A minibinder for tRNA 2-thiouridine synthesizing protein A

The binder covered a surface made of a proline-containing loop, a helix bearing leucines and lysines, and a stretch near the C-terminus. This surface belonged to tRNA 2-thiouridine synthesizing protein A from Allopseudospirillum japonicum.

Target sequence: MQSTPAQAAFTPAFSVDHTLDARGLVCPLPLLKTKHCLLQLEVGQVLYVLAEDTGAWTDIPAFVRHSQQHTLLDAQHTATGYHFWIRKGESLFSRSV

Starting binder, a 94-residue minibinder: GKSFEDVAEILEEILDEAEKRTEDTGSEEKKLAVKILKEIIKQLKEEYGDIELSDEEIKKIVKDILFDIVLLYKRFGIDHPDKLIDDIFDLLFD

Computed backbone of the complex, before any changes:
């Protein structure tokens, strides 16, 4: 048995830059904290979210998909909860050029 | 058109009222949720404060924030979340 299975549920493709442990929180808190963390990250950084509320399983992937900004790298449901790996994308309305 | 900062100020006023309503009767979860949403709006003001956005771009950002506000109100047992979105959108954009 591996010693740290919850944080290592999927490891081959990327590293995690920030971890949000949202277990024990109910809707809408896991979603709101996920949004808040992503705003503070740099583009390309990966946020790992661990949640227990069943609402998070629906809300977080829907948010990422509708954002047209971030990428949901993976989502898993395990005995320890719901796991999400999200890469922060470019600002939706960048005027950099 | 309105600037995003003008719209964000109105959204912050709505959340200030929600925060007052939770002070005596709200759970710690409700208070925390309102606080986090206020911080999200503050961060978006920092991200977009120097960028001239079109009305459509502002509406897209605002729709996402209003969805979060509706989730808050749904958690608090408020009926008609779609009507709430429409009413706030009308207030902000006519």

All structures here were modeled, so every effect on binding is a prediction, not a measurement. Each mutant was built on and compared with the reference, the best design up to that point. Target residues are labeled as such; all others are the binder's.

1. L32F+D68S changed both contacting helices. L32, in helix 2, had rested on target L29, while D68, in helix 3, had lain against target L32 and formed a salt bridge with target K35. According to the model, the pair likely diminished binding greatly. No reliable bound structure emerged. Either the bulkier ring or the loss of the charge pair could have been responsible.

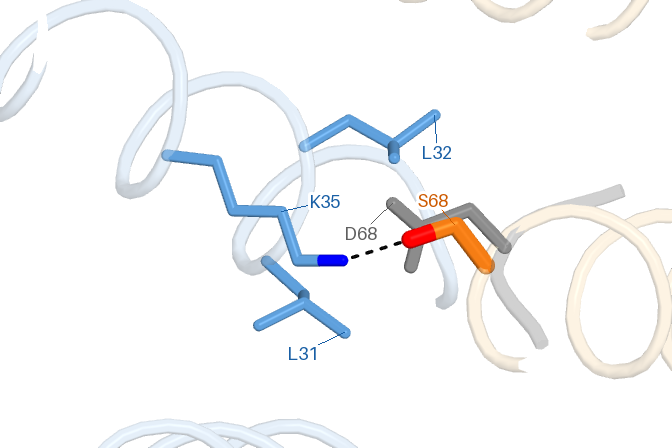
D68S beside target L31, L32 and K35, with the old side chain gray, the new one orange and target residues blue. In every panel, a dashed line is a polar contact in that particular model; the description keeps to bonds found in a majority of the models.

2. E29Q+Q43I altered helix 2, where E29 had touched target L29 and Q43 target L39. Against the reference, the mutant was predicted to bind tighter, and it became the new reference. Q29 hydrogen-bonded to the backbone of target G24 and V26 and met target L25 and L29. I43 stayed on target L39, and E39 gained a hydrogen bond to target H36. An amide can donate hydrogen bonds that a carboxylate cannot, and isoleucine suits a leucine neighbor, so either change may have helped.

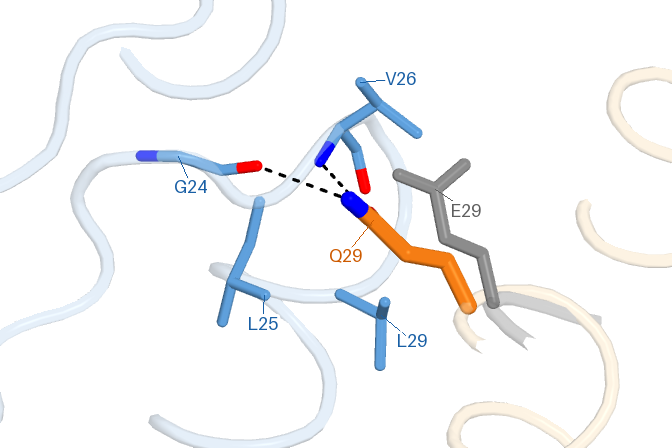
E29Q with target G24, L25, V26 and L29.

3. E57M+L71G changed helix 3. E57 had leaned on target F93 and paired with target R95; L71 had covered target P28. With these changes in place, predicted binding fell. M57 kept the contact with target F93 without the salt bridge, and G71 made no lasting contact. Glycine probably cost both nonpolar contact and helix stability, although the share of each change was unknown.

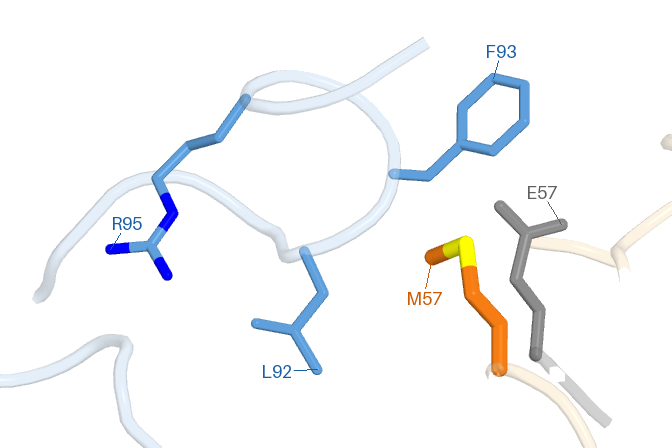
E57M with target L92, F93 and R95.

4. I36V+E57D shortened two side chains. I36, in helix 2, had sat against target L32, K33 and H36, and E57 against target F93 and R95. The model suggested essentially no effect on binding, and the reference was kept. V36 retained the same partners, D57 only grazed target L92 and F93, and L44 came against target L39. The salt bridge to target R95 thus appeared dispensable.

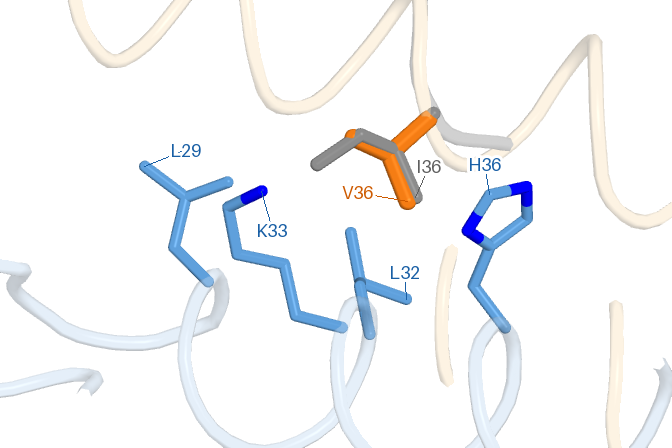
I36V with target L29, L32, K33 and H36.

5. A33S+R75Q acted near the target's loop. A33, in helix 2, had touched target L29. R75, in helix 3, had lain along target V26, C27 and P28, hydrogen-bonding to the C27 backbone. The mutant was expected to bind more tightly than the reference, and replaced it. S33 reached target P28 as well as L29, whereas Q75 kept only target P28. Since a hydrogen bond was lost, the contacts did not readily explain the gain.

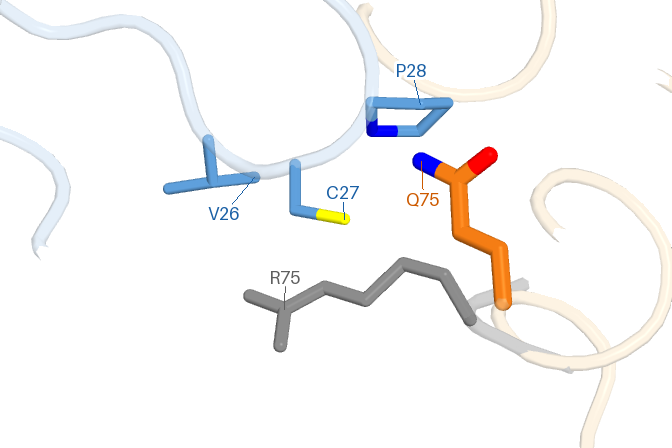
R75Q with target V26, C27 and P28.

6. I36R+E57K introduced positive charge where I36 had met target L32, K33 and H36, and where E57 had met target F93 and R95. With both in place, predicted binding fell steeply, and the model found no dependable way to seat the binder. Repulsion near target K33 and R95 was a plausible cause, as was crowding by the long arginine.

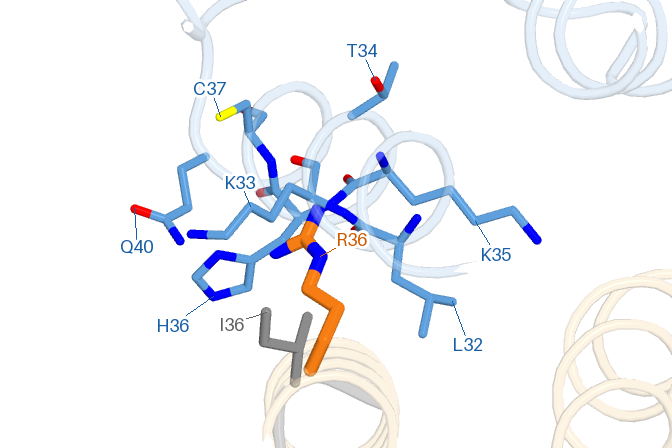
I36R, overlaid on the earlier design's pose, with target residues including L32, K33, K35 and H36.

7. K60V+Q75V put valines into helix 3. K60 had hydrogen-bonded to target Q68 and touched target F93; Q75 had rested on target P28. In the model, the pair likely left binding unchanged, and it was not retained. V60 kept only target F93, while V75 and L71 both met target C27. Nonpolar contact may have made up for the missing hydrogen bond.

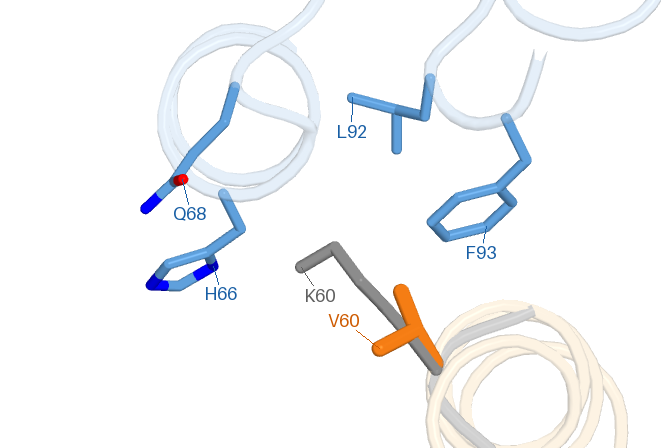
K60V with target H66, Q68, L92 and F93.

8. Q29W+I36T replaced Q29, which had bonded to the backbone of target G24 and V26, and I36, which had contacted target L32, K33 and H36. Mutant and reference were predicted to bind about equally, so the reference stood. W29 lay on target V26 without hydrogen bonds, T36 kept target L32 and K33, and Q75 gained target C27. The broad indole perhaps compensated for the lost bonds.

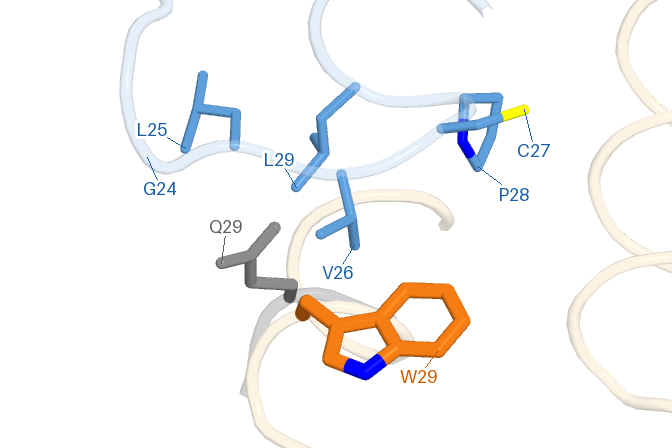
Q29W with the target segment from G24 to L29.

9. I40A+D68T changed the middle of the interface. I40, in helix 2, had nestled among target L32, H36 and L39, and D68 had met target L32 and paired with target K35. With these changes, computed binding dropped sharply. No trustworthy complex was obtained. This was a second severe loss involving D68, but removing most of the isoleucine could also have left a cavity.

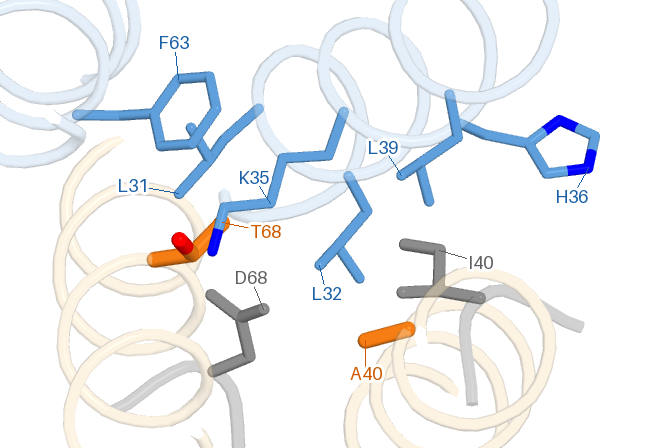
D68T and I40A, overlaid on the earlier design's pose, with target L31, L32, K35, H36, L39 and F63.

10. Q29F+E47N altered helix 2. Q29 had held the backbone of target G24 and V26, while E47 by then only brushed target L39 and S91. The model indicated that the pair likely weakened binding. F29 touched target V26 and L29, and N47 had no persistent partner. The lost hydrogen bonds may have mattered, but tryptophan had been tolerated without them, so they were not a full explanation.

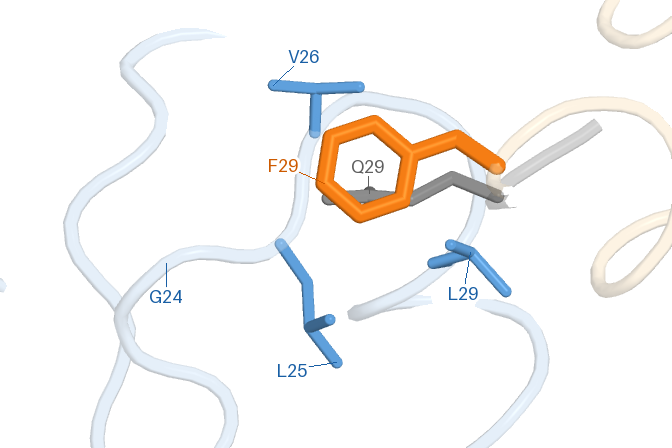
Q29F with target G24, L25, V26 and L29.

11. I61V+D68A trimmed helix 3, where I61 had touched target F93 and D68 had engaged target L32 and K35. Relative to the reference, the mutant was predicted to bind far more weakly. V61 still met target F93, but A68 formed no salt bridge and scarcely reached target L32, with which I40 also lost contact. Because the valine preserved its contact, losing the aspartate was the likelier cause.

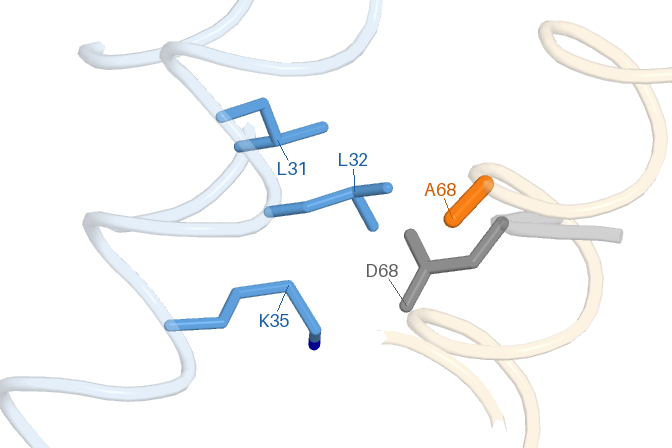
D68A with target L31, L32 and K35.

12. L32A+E47R replaced L32, which had rested on target L29, and E47, which had skimmed target L39 and S91. With the pair in place, predicted binding stayed level, and neither change was kept. A32 still touched target L29. R47 hydrogen-bonded to the backbone of target L39 but approached the like charge of target K88, effects that may have canceled. I40 lost target L32, and L53 lost target F93.

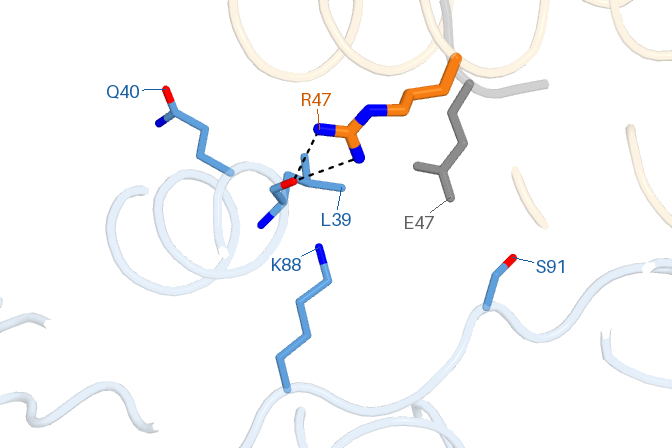
E47R with target L39, Q40, K88 and S91.

13. I36A+L72V reduced I36, which had spanned target L32, K33 and H36, and L72, in helix 3, which had touched target P28. By the model's account, binding was likely unaffected, and the reference remained. A36 kept only target L32, V72 was marginally in contact with target P28 and L32, and I51 settled against target R95. Despite its central location, position 36 apparently needed little bulk.

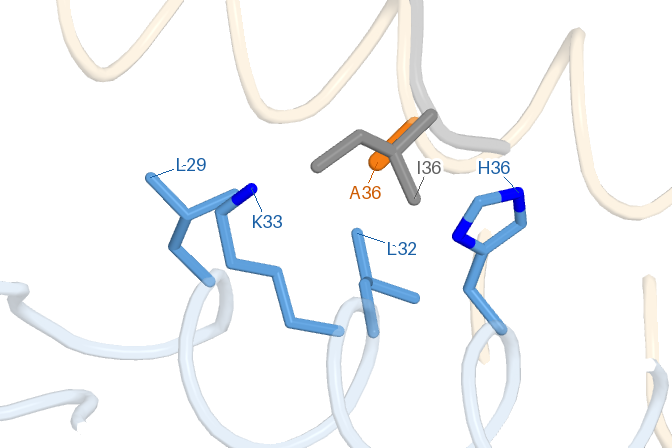
I36A with target L29, L32, K33 and H36.

14. Y48W+L71F enlarged two side chains. Y48, in helix 2, had hydrogen-bonded to target S91 and lain on target F93; L71 had covered target P28. The mutant was expected to bind much like the reference and was not adopted. W48 kept target F93 but lost the hydrogen bond, and F71 spread over target C27 and P28. Both sites seemed to have room for larger rings, with no net benefit.

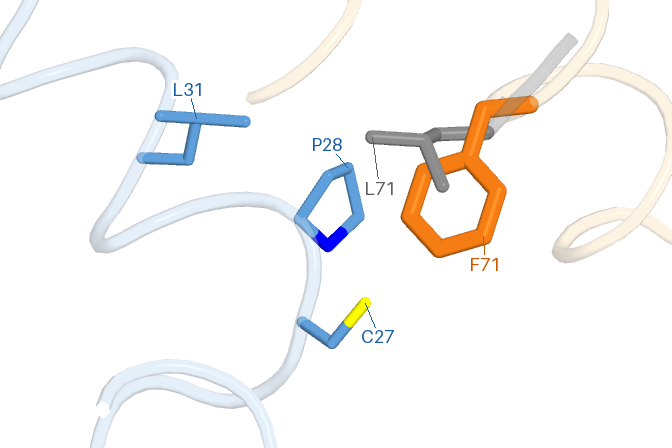
L71F with target C27, P28 and L31.

15. I51M+K60F changed residues facing the target's C-terminal stretch. I51, in the loop between helices 2 and 3, had just reached target F93 and R95. K60 had bonded to target Q68 and touched target F93. With the pair in place, predicted binding rose, and the mutant became the reference. F60 fitted against target Q68, L92 and F93, while M51 only grazed target F93. An aromatic ring on this nonpolar patch was the more plausible source of the gain, though it was not tested alone.

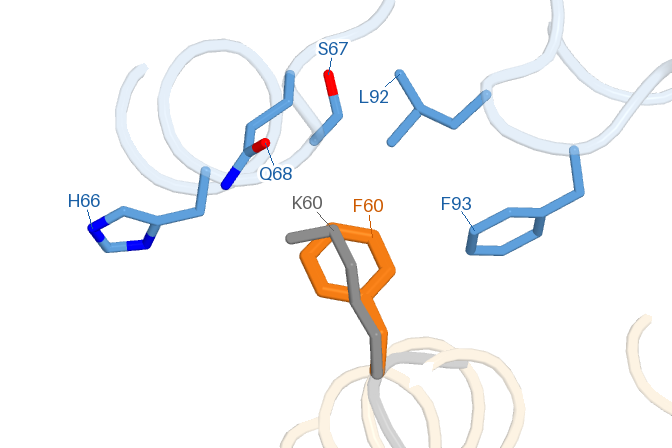
K60F with target H66, S67, Q68, L92 and F93.

16. I36V+L71K replaced I36, which had lain on target L32, K33 and H36, and L71, which had lain on target P28. The model implied little or no effect on binding, so the reference was retained. K71 ran along target P28 and L31 to form a salt bridge with target D59. V36 lost target K33, L37 gained target L32, and F60 slipped off target F93. These gains and losses may have balanced.

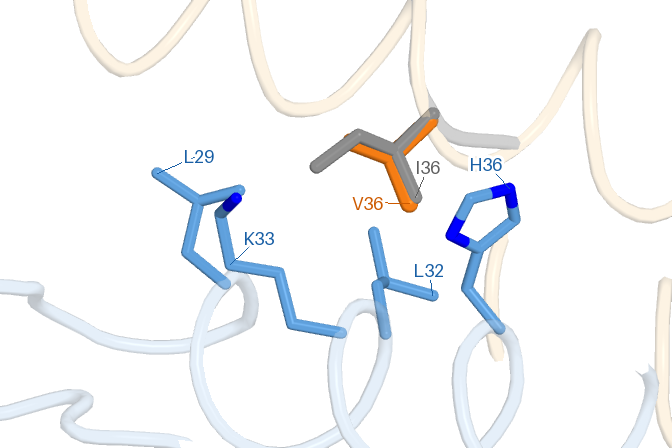
I36V with target L29, L32, K33 and H36.

17. L71K+D87R changed L71, which had covered target P28, and D87, in helix 4, which had had no regular contact with the target. Compared with the reference, the mutant was predicted to bind more weakly. K71 again paired with target D59 but lacked its nonpolar contacts, R87 stayed clear of the target, and Y48 lost its hydrogen bond to target S91. As the same lysine had been tolerated beside I36V, the distant charge reversal may have acted indirectly.

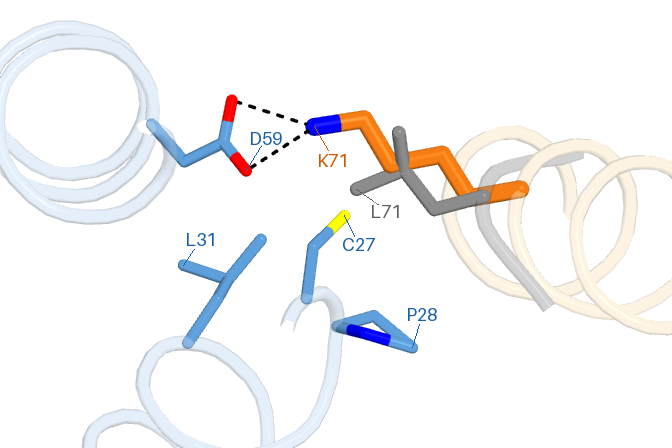
L71K with target C27, P28, L31 and D59.

The best design was mutant 15, which carried E29Q+A33S+Q43I+I51M+K60F+R75Q. It was predicted to bind far better than the starting binder, with a confidently modeled interface.

Final sequence: GKSFEDVAEILEEILDEAEKRTEDTGSEQKKLSVKILKEIIKILKEEYGDMELSDEEIKFIVKDILFDIVLLYKQFGIDHPDKLIDDIFDLLFD

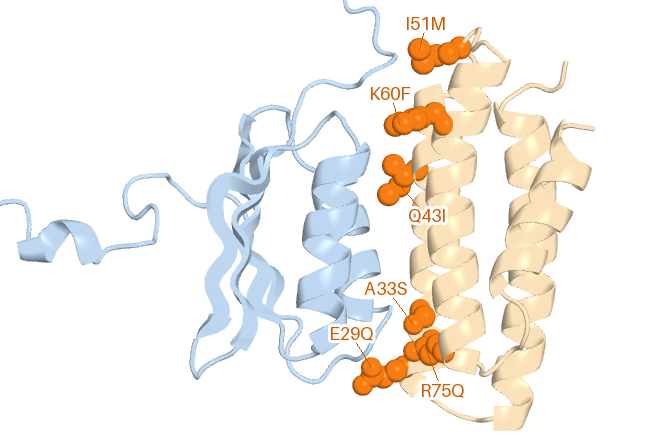
The final complex, with the target pale blue, the binder pale orange and the side chains that differ from the start as orange spheres.

Taken together, the predictions favored a nonpolar strip anchored by an acid facing target K35. D64 and D68 both paired with that lysine, and every mutant lacking D68 suffered a large predicted loss, although always with a second change. The favored designs placed isoleucines 40 and 43 against target L39, and gathered Y48, L53, F60 and I61 around target F93. At the target's loop they used glutamine at 29 to bond with the backbone, serine at 33, neutral glutamine at 75, and leucine or phenylalanine at 71 to cover target P28.

Position 36 accepted isoleucine or smaller uncharged side chains, and position 32 accepted leucine or alanine. The predictions argued above all against removing D68, and against new positive charges at 36 and 57 together. Glycine at 71, alanine at 40 and phenylalanine at 29 or 32 appeared only in disfavored pairs and remained suspect. A new salt bridge to target D59 brought no predicted advantage.